Student: Which surface of the target does this binder cover? The target is an armadillo-like helical, pumilio domain-containing protein from Helianthus annuus, and the design is a 66-residue minibinder.

Target: MCCEFEFSLGNIKNGILLAQDAYGNYVVQYILELQIPLAVSKLTSQFKGNYVHLATQKFSSHVVEKCLAMLDAQIRSTIIRELISATQFEQLLQDPHANYVIQTALRVSKVHCFRYEFLLSNTGPYRYWYFCYRYRHQFLGFSLPVFPVPSSFL

Starting binder: MVVPIFDTPLAQEAVAQLLDELGHEVALRASIYNADHMGIDLDEFSEFEFRRDDDGRFVLVLTRKP

Backbone model:
Amino acid sequence: MCCEFEFSLGNIKNGILLAQDAYGNYVVQYILELQIPLAVSKLTSQFKGNYVHLATQKFSSHVVEKCLAMLDAQIRSTIIRELISATQFEQLLQDPHANYVIQTALRVSKVHCFRYEFLLSNTGPYRYWYFCYRYRHQFLGFSLPVFPVPSSFL
Amino acid sequence: MVVPIFDTPLAQEAVAQLLDELGHEVALRASIYNADHMGIDLDEFSEFEFRRDDDGRFVLVLTRKP
């Protein structure tokens, strides 16, 4: 009998490894798409603290994008917070995989959600300015609030 | 036509757990999802069967349209 406890114990390392697997990542993406709360919770609990790593890998970057697209605002905030708080933040913006994860996060979130996470991270104004300058062209045609000084709360 | 789906040990183990916990129909749909992302043109096929091959590995059997 496969029980939740046994699956949990087997999945802590399997979930992260599975997400990075050439075929396993599609199993993870399909599970996320099913929106079964317990299954999603078990996967995201394993991913928490590891989103930077997952975002920089060929296959698991797509899993992180699926999380951003399919899951609730709390999970999206967690992913954003880990990415913007990373010590390698500037490298992530140029990474061949993570930069697309960040672009997806921008598309599924509001710019004020990003500003809020930068504020909570207490990384100072330079990191926020660098982020907004780096992506200024991706959102120039969509909305002025995407820029570093949206008249937030106007 | 027989497609080797989830063709790594980790993926095979994960599909086995999916089948055991959520049932055959969910495992079949996961297999079709995998085949689609492998680039198989699903519109050319009329039937899809998820099963084990003689070695115990999961495969998707596709029946081509007439």
């Amino acid at each position: 009998m496969c029980c939740e406890f046994e699956f949990s114990l087997g999945n802590i390392k399997n979930g992260i490894l599975l997400a990075q697997d050439a075929y396993g990542n599609y199993v993870v993406q399909y599970i996320l798409e099913l929106q079964i709360p317990l299954a999603v919770s078990k996967l995201t609990s394993q991913f928490k603290g590891n989103y930077v790593h997952l975002a920089t890998q060929k296959f698991s970057s797509h899993v992180v994008e699926k999380c951003l697209a399919m899951l609730d605002a709390q999970i999206r905030s967690t992913i954003i917070r880990e990415l913007i708080s990373a010590t390698q933040f500037e490298q992530l913006l140029q990474d061949p995989h993570a930069n697309y994860v960040i672009q997806t996060a921008l598309r599924v979130s509001k710019v004020h959600c990003f500003r809020y996470e930068f504020l909570l991270s207490n990384t100072g104004p330079y990191r926020y300015w660098y982020f907004c300058y780096r992506y200024r062209h991706q959102f120039l045609g969509f909305s002025l609030p995407v820029f570093p000084v949206p008249s937030s709360f106007l | 036509m027989v497609v080797p789906i989830f063709d790594t040990p980790l993926a095979q183990e994960a599909v086995a757990q999916l089948l055991d916990e959520l049932g055959h129909e969910v495992a079949l749909r996961a297999s079709i999802y995998n085949a689609d992302h492998m680039g198989i043109d699903l519109d050319e096929f009329s039937e899809f069967e998820f099963r084990r091959d003689d070695d115990g590995r999961f495969v998707l059997v596709l029946t081509r349209k007439p």

Tutor: A mostly helical patch rich in leucine and tyrosine. The binder's first helix lies against target Leu17 and Leu18, the preceding loop meets target Asp21 and Tyr23, and its second helix covers target Tyr26 and Tyr30. All structures and effects here come from comparing computed predictions, not from measurement.

Student: Should I be worried or hopeful about Ala30Ser/Asn34Glu?

Tutor: Worried: binding is predicted to worsen. In the second helix, binder Ala30 rests on target Tyr30, while binder Asn34 grazes target Tyr23 and Tyr26. Added polarity may suit these rings poorly, but the candidate cannot be placed reliably, and neither edit can be blamed alone.

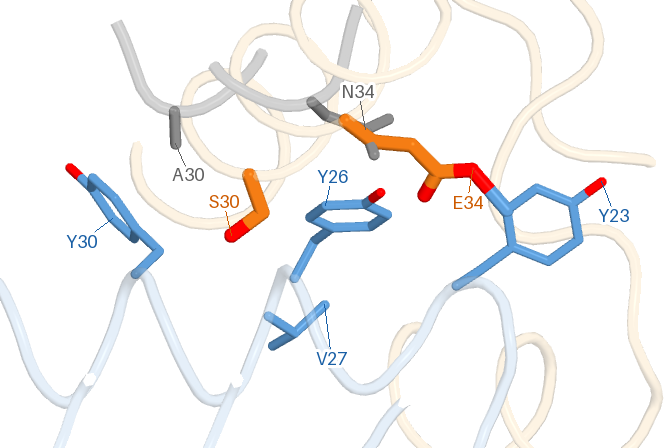
Ala30Ser/Asn34Glu near target Tyr23, Tyr26 and Tyr30, with old side chains gray, new ones orange and target residues blue. Only one of the repeated predictions is pictured each time, with dashes for its possible hydrogen bonds; some don't hold up in repeat predictions, and the text doesn't count them.

Student: What does Leu18Ile do to affinity?

Tutor: It reduces predicted affinity. Binder Leu18, in the first helix, just reaches target Ile31; with isoleucine, the binding arrangement is uncertain. Both are hydrophobic, so side-chain shape probably matters.

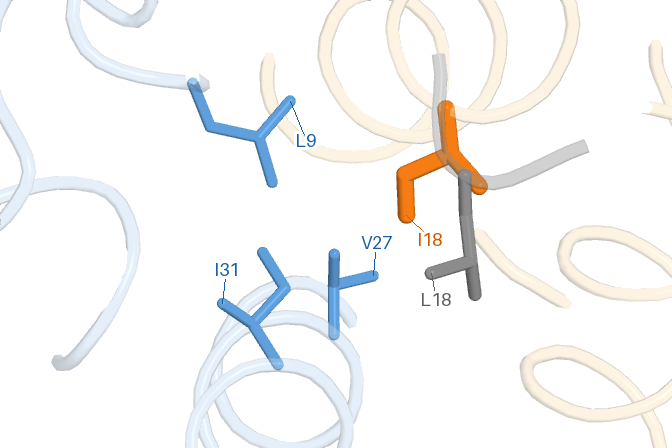
Leu18Ile beside target Leu9, Val27 and Ile31.

Student: Say what Ala11Lys does to the interaction.

Tutor: It loosens the modelled interaction. Binder Ala11, in the first helix, sits against target Tyr23. Lysine yields no dependable placement, perhaps because a long, charged chain cannot fit where a methyl does.

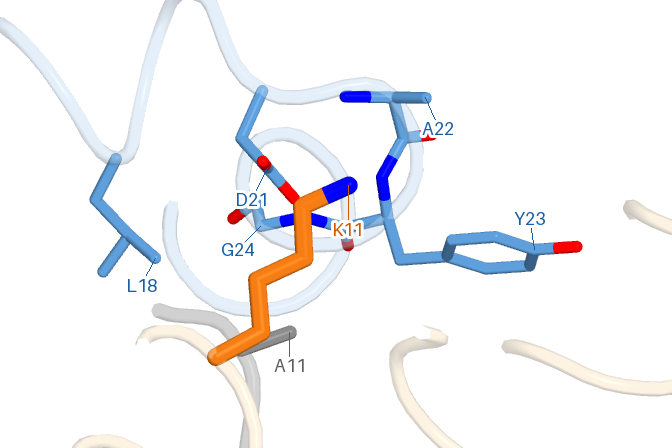
Ala11Lys overlaid on the incumbent's pose, near target Asp21 and Tyr23.

Student: Evaluate the effect of Arg29Ile on affinity.

Tutor: Predicted affinity decreases. Binder Arg29 lies against target Tyr30, and isoleucine's contacts are unresolved. A long, flexible arginine can stretch along a ring, which a short, branched residue may not manage.

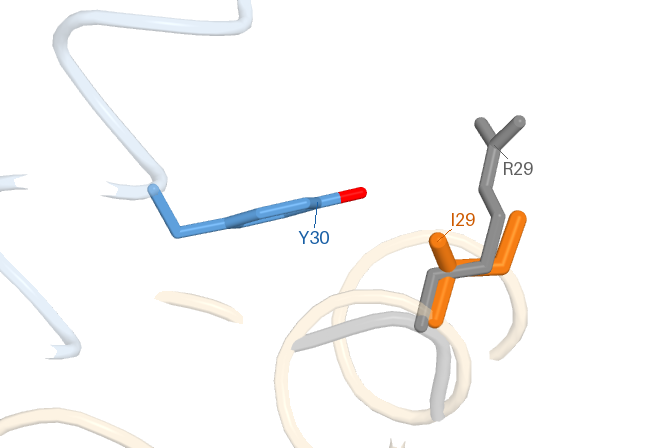
Arg29Ile overlaid on the incumbent's pose, beside target Tyr30.

Student: Does Ala11Leu change how well the binder holds on?

Tutor: Yes, the expected hold is reduced, and no trustworthy arrangement replaces alanine's contact with target Tyr23. Since lysine also loses, size looks a likelier problem than charge. The starting design remains the incumbent.

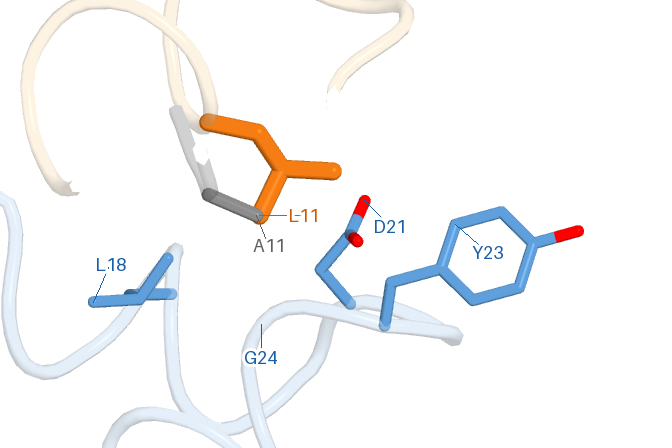
Ala11Leu among target Leu18, Asp21, Tyr23 and Gly24.

Student: Is Pro4Phe/Leu22Met a gain or a loss for binding?

Tutor: A predicted gain, and this candidate becomes the incumbent. In the binder's first strand, Pro4 has no steady contact, whereas Phe4 meets target Tyr23. Binder Met22 keeps leucine's contact with target Ile36. Elsewhere, binder Glu21 gains target Ser8 and binder Met38 gains target Tyr26, while binder Phe6 eases off target Val27. The new aromatic pairing may help, but the edits' shares cannot be separated.

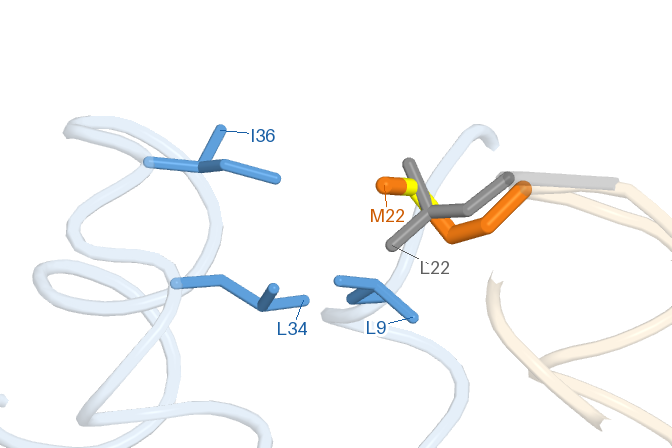
Leu22Met near target Leu9, Leu34 and Ile36.

Student: Should Val26Trp/Ala30Val worry or encourage me?

Tutor: Binding is predicted to worsen greatly. Binder Val26 skims target Tyr30 and Leu34, and binder Ala30 sits on that same tyrosine. Both edits add bulk and could crowd the second helix away, though the candidate's position is too uncertain to tell.

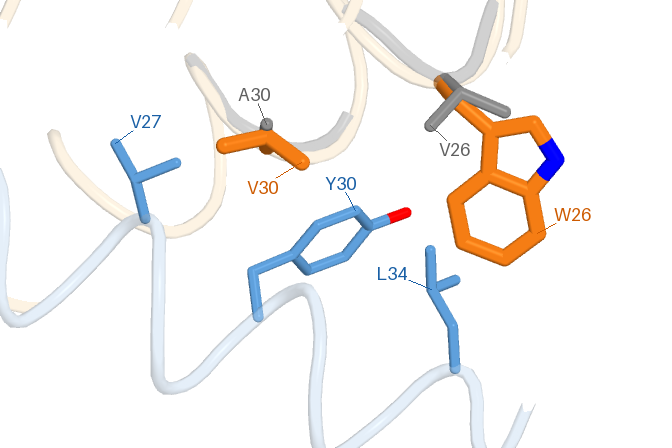
Val26Trp/Ala30Val overlaid on the incumbent's pose, by target Val27, Tyr30 and Leu34.

Student: What does Thr8Ser do to affinity?

Tutor: It raises predicted affinity, so Ser8 joins the incumbent. This binder loop residue keeps its hydrogen bond to target Asp21 and its contact with target Tyr23, but stops pressing against the aspartate. The hydroxyl seems to be the useful part, with threonine's methyl perhaps a hindrance.

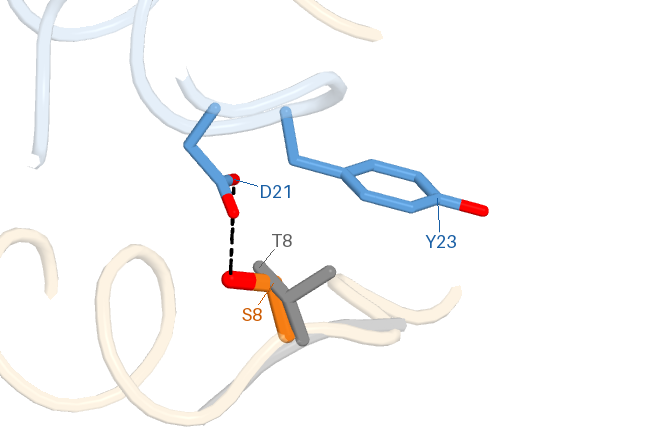
Thr8Ser beside target Asp21 and Tyr23.

Student: Say how Leu10Gln affects the interaction.

Tutor: It loosens the modelled interaction sharply. Binder Leu10, early in the first helix, nestles against target Leu17, while glutamine leaves no reliable fit. A polar amide is probably a poor partner for that leucine.

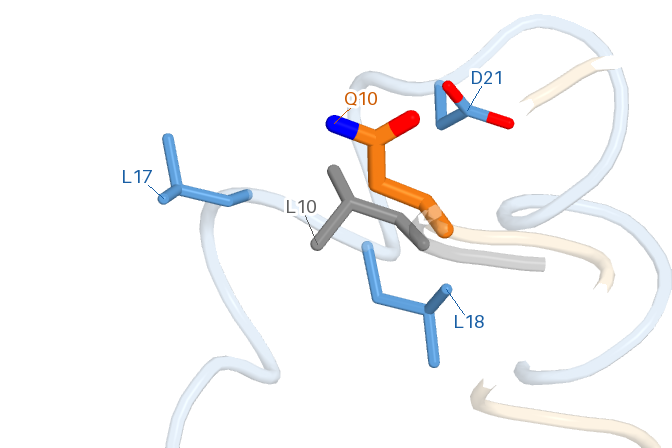
Leu10Gln overlaid on the incumbent's pose, near target Leu17, Leu18 and Asp21.

Student: Evaluate Leu18Phe.

Tutor: Computed affinity decreases steeply. In the incumbent, binder Leu18 rests against target Ile31; the candidate has no convincing placement. With isoleucine also losing, the site appears to prefer leucine's particular shape.

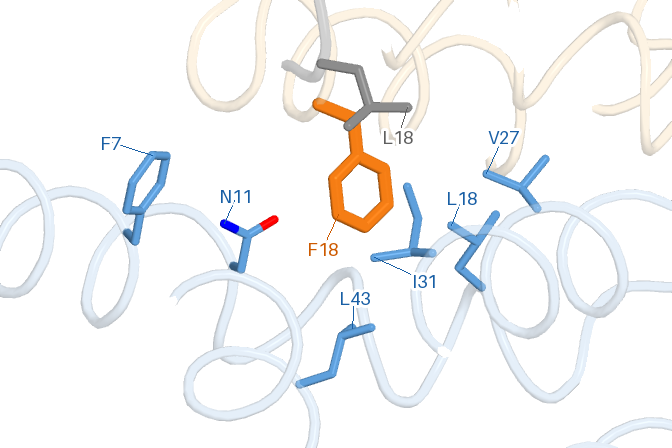
Leu18Phe among target Phe7, Val27 and Ile31.

Student: Does Ala14Phe change the binder's hold?

Tutor: Yes, the predicted hold is much reduced. Binder Ala14 touches target Leu18, and phenylalanine also reaches target Ile12, Val27 and Ile31. Those extra contacts do not explain the loss, although the ring might disturb how the first helix seats.

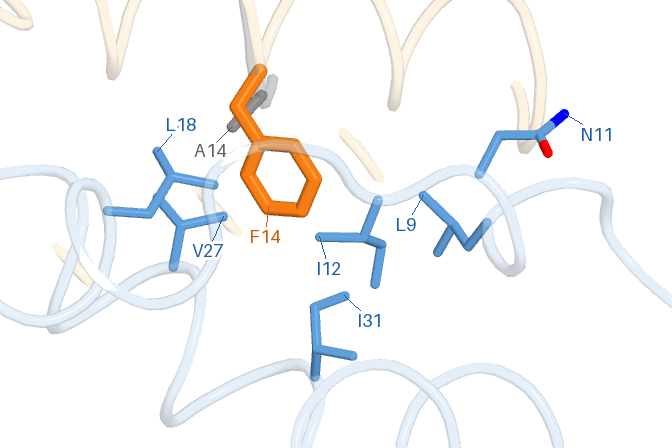
Ala14Phe among target Ile12, Leu18, Val27 and Ile31.

Student: Is Asp7Gln/Gln17Glu a gain or a loss?

Tutor: A large predicted loss. Binder position 7 stays against target Tyr23. Binder Gln17 grazes target Leu9 and Asn11, whereas glutamate settles against that asparagine, and binder Asn34 loses target Tyr26. Moving a negative charge from loop to helix may be costly, but either edit could be responsible.

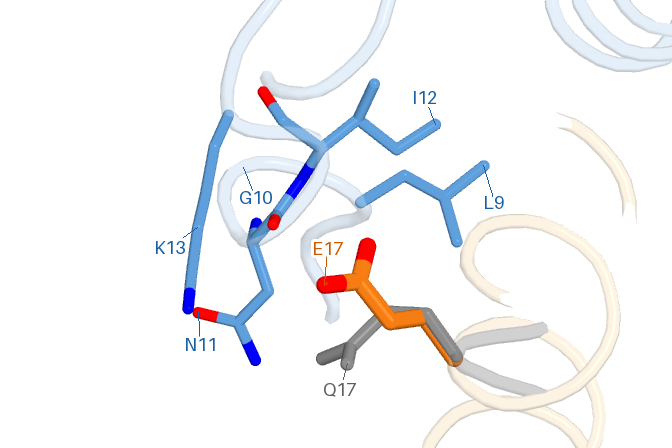
Gln17Glu near target Leu9, Asn11 and Lys13.

Student: Should I be hopeful or worried about Ser8Thr/Leu10Ala?

Tutor: Worried: binding is predicted to worsen greatly, with no reliable structure. Binder Ser8, which bonds to target Asp21, reverts to the less favored threonine. Shortening binder Leu10 may add to the cost by giving up contact with target Leu17.

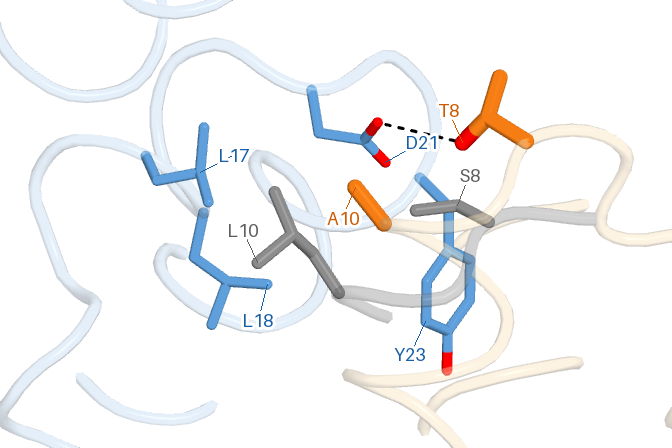
Ser8Thr/Leu10Ala near target Leu17, Asp21 and Tyr23.

Student: What does Asp7Glu/Glu21Leu do to affinity?

Tutor: It reduces expected affinity severely. Binder Asp7 leans on target Tyr23, and binder Glu21 brushes target Phe5, Phe7, Ser8 and Leu9. The new contacts are unresolved. Both candidates that replace Asp7 lose, but each carries another edit, so the aspartate's importance remains unproven.

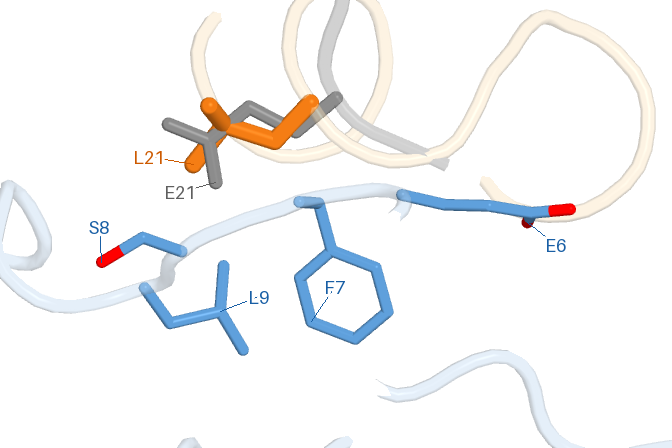
Glu21Leu beside target Phe7, Ser8 and Leu9.

Student: Say what Met38Ile does to the interaction.

Tutor: It loosens the modelled interaction greatly. Either side chain at this second-helix position meets target Tyr23 and Tyr26, though binder Ser8 loses its contact with the former. That hardly accounts for so large a drop; perhaps flexible methionine fits the rings better.

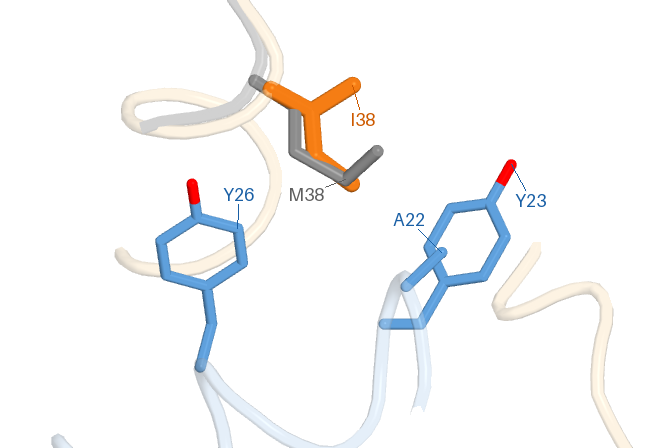
Met38Ile near target Ala22, Tyr23 and Tyr26.

Student: Evaluate the effect of Tyr33Leu.

Tutor: Predicted affinity decreases sharply. Binder Tyr33 lies against target Tyr26, Gln29, Tyr30 and Glu33, and hydrogen-bonds to target Glu33 and Lys66. The candidate has no settled placement, plausibly because leucine offers neither the broad ring nor the hydroxyl.

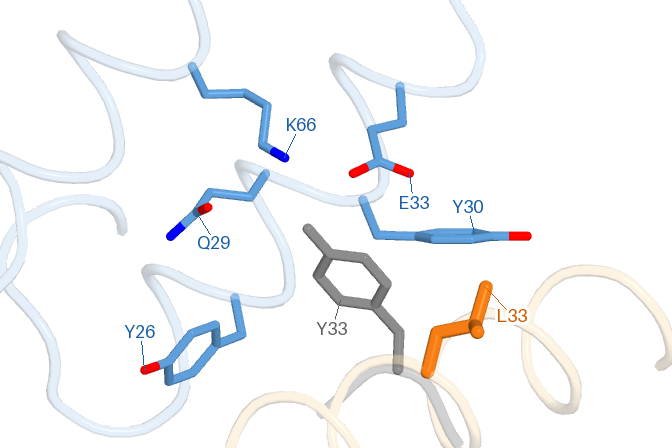
Tyr33Leu overlaid on the incumbent's pose, among target Tyr26, Tyr30, Glu33 and Lys66.

Student: Does Phe6Leu change how well the binder holds on?

Tutor: Yes, the predicted hold becomes firmer, and Leu6 joins the incumbent. Before and after, this binder loop residue only skims target Tyr23 and Val27, so contacts do not explain the gain. A smaller side chain may let the loop settle more easily.

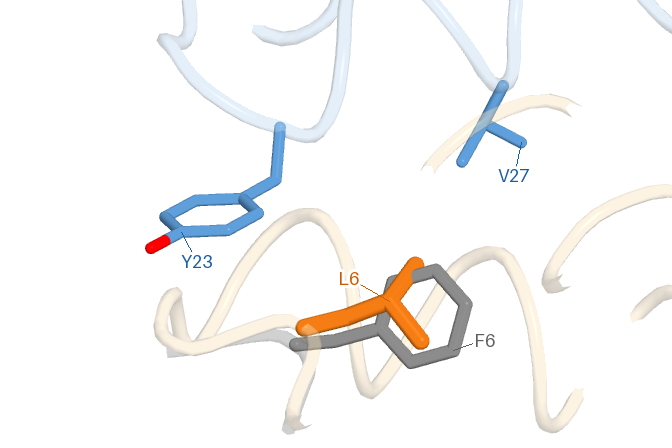
Phe6Leu beside target Tyr23 and Val27.

Student: Is Phe4Tyr/Met22Ile a gain or a loss?

Tutor: A predicted loss. Binder Tyr4 keeps phenylalanine's contact with target Tyr23. Binder Met22 rests on target Leu34 in the incumbent, whereas isoleucine meets target Phe7 instead. That change of partner, the added hydroxyl, or both could be the cause.

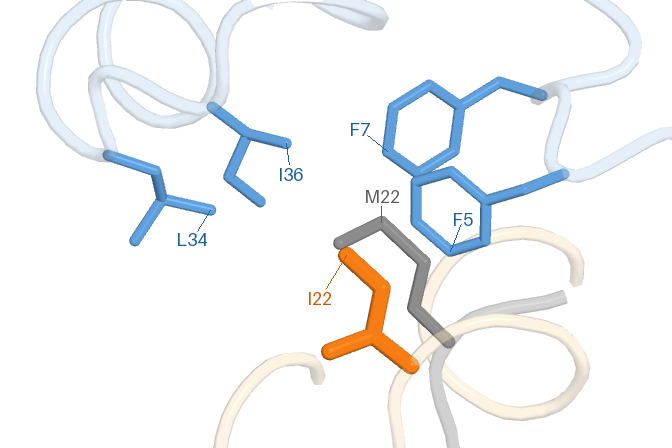
Met22Ile among target Phe7, Leu34 and Ile36.

Student: Should Leu10Arg encourage or worry me?

Tutor: Binding is predicted to worsen greatly. Arginine still touches target Leu17, but binder Leu18 trades target Ile31 for target Phe7, suggesting that the first helix shifts. As with glutamine, a polar group seems unwelcome here.

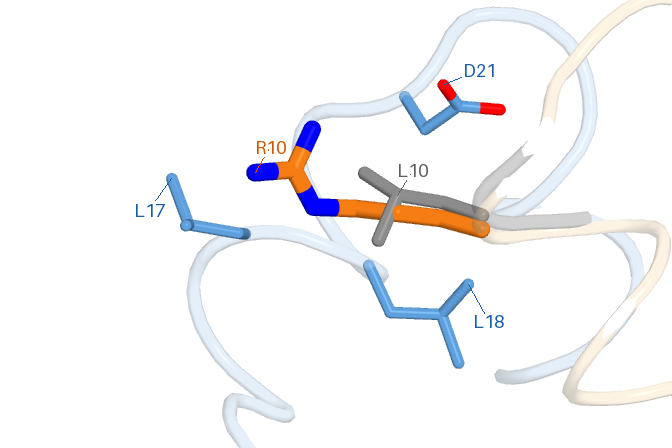
Leu10Arg near target Leu17, Leu18 and Asp21.

Student: Which design comes out best?

Tutor: The incumbent carrying Pro4Phe/Phe6Leu/Thr8Ser/Leu22Met. Its interface is modelled with confidence, and it is predicted to bind far better than the starting design.

Final binder: MVVFILDSPLAQEAVAQLLDEMGHEVALRASIYNADHMGIDLDEFSEFEFRRDDDGRFVLVLTRKP

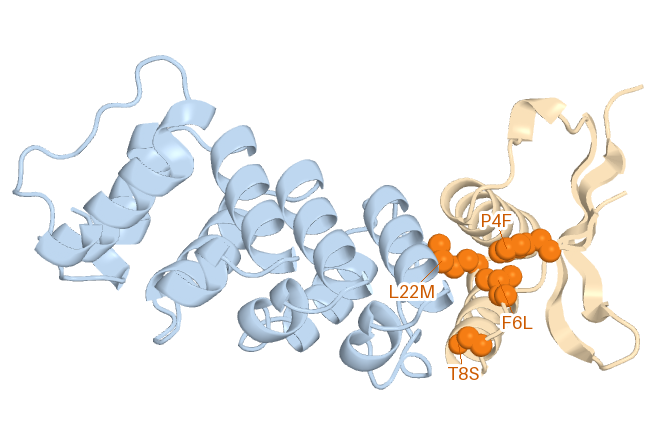
The final complex, with the target pale blue, the binder pale orange and side chains that differ from the start as orange spheres.

Student: What does this target want from a binder?

Tutor: The predictions favor close cover of its tyrosines. Binder Phe4, Asp7, Ser8, Ala11 and Met38 surround target Tyr23, with serine's small hydroxyl bonding to target Asp21. Binder Asn34, His37 and Met38 meet target Tyr26, while binder Arg29 and Ala30 meet target Tyr30. Binder Tyr33 spans both of those rings and supplies hydrogen bonds as well.

They also favor leucine at binder positions 10 and 18, facing target Leu17 and Ile31, and at binder position 6. Binder Met22 covers target Leu34, while polar binder Gln17 and Glu21 bond to the target's backbone. They disfavor bulk at binder Ala11 and Ala14, and possibly Ala30, polar replacements for Leu10, and leucine in place of Tyr33. Isoleucine loses at binder positions 18, 29 and 38, which suggests that a hydrophobic side chain must also have the shape its site needs.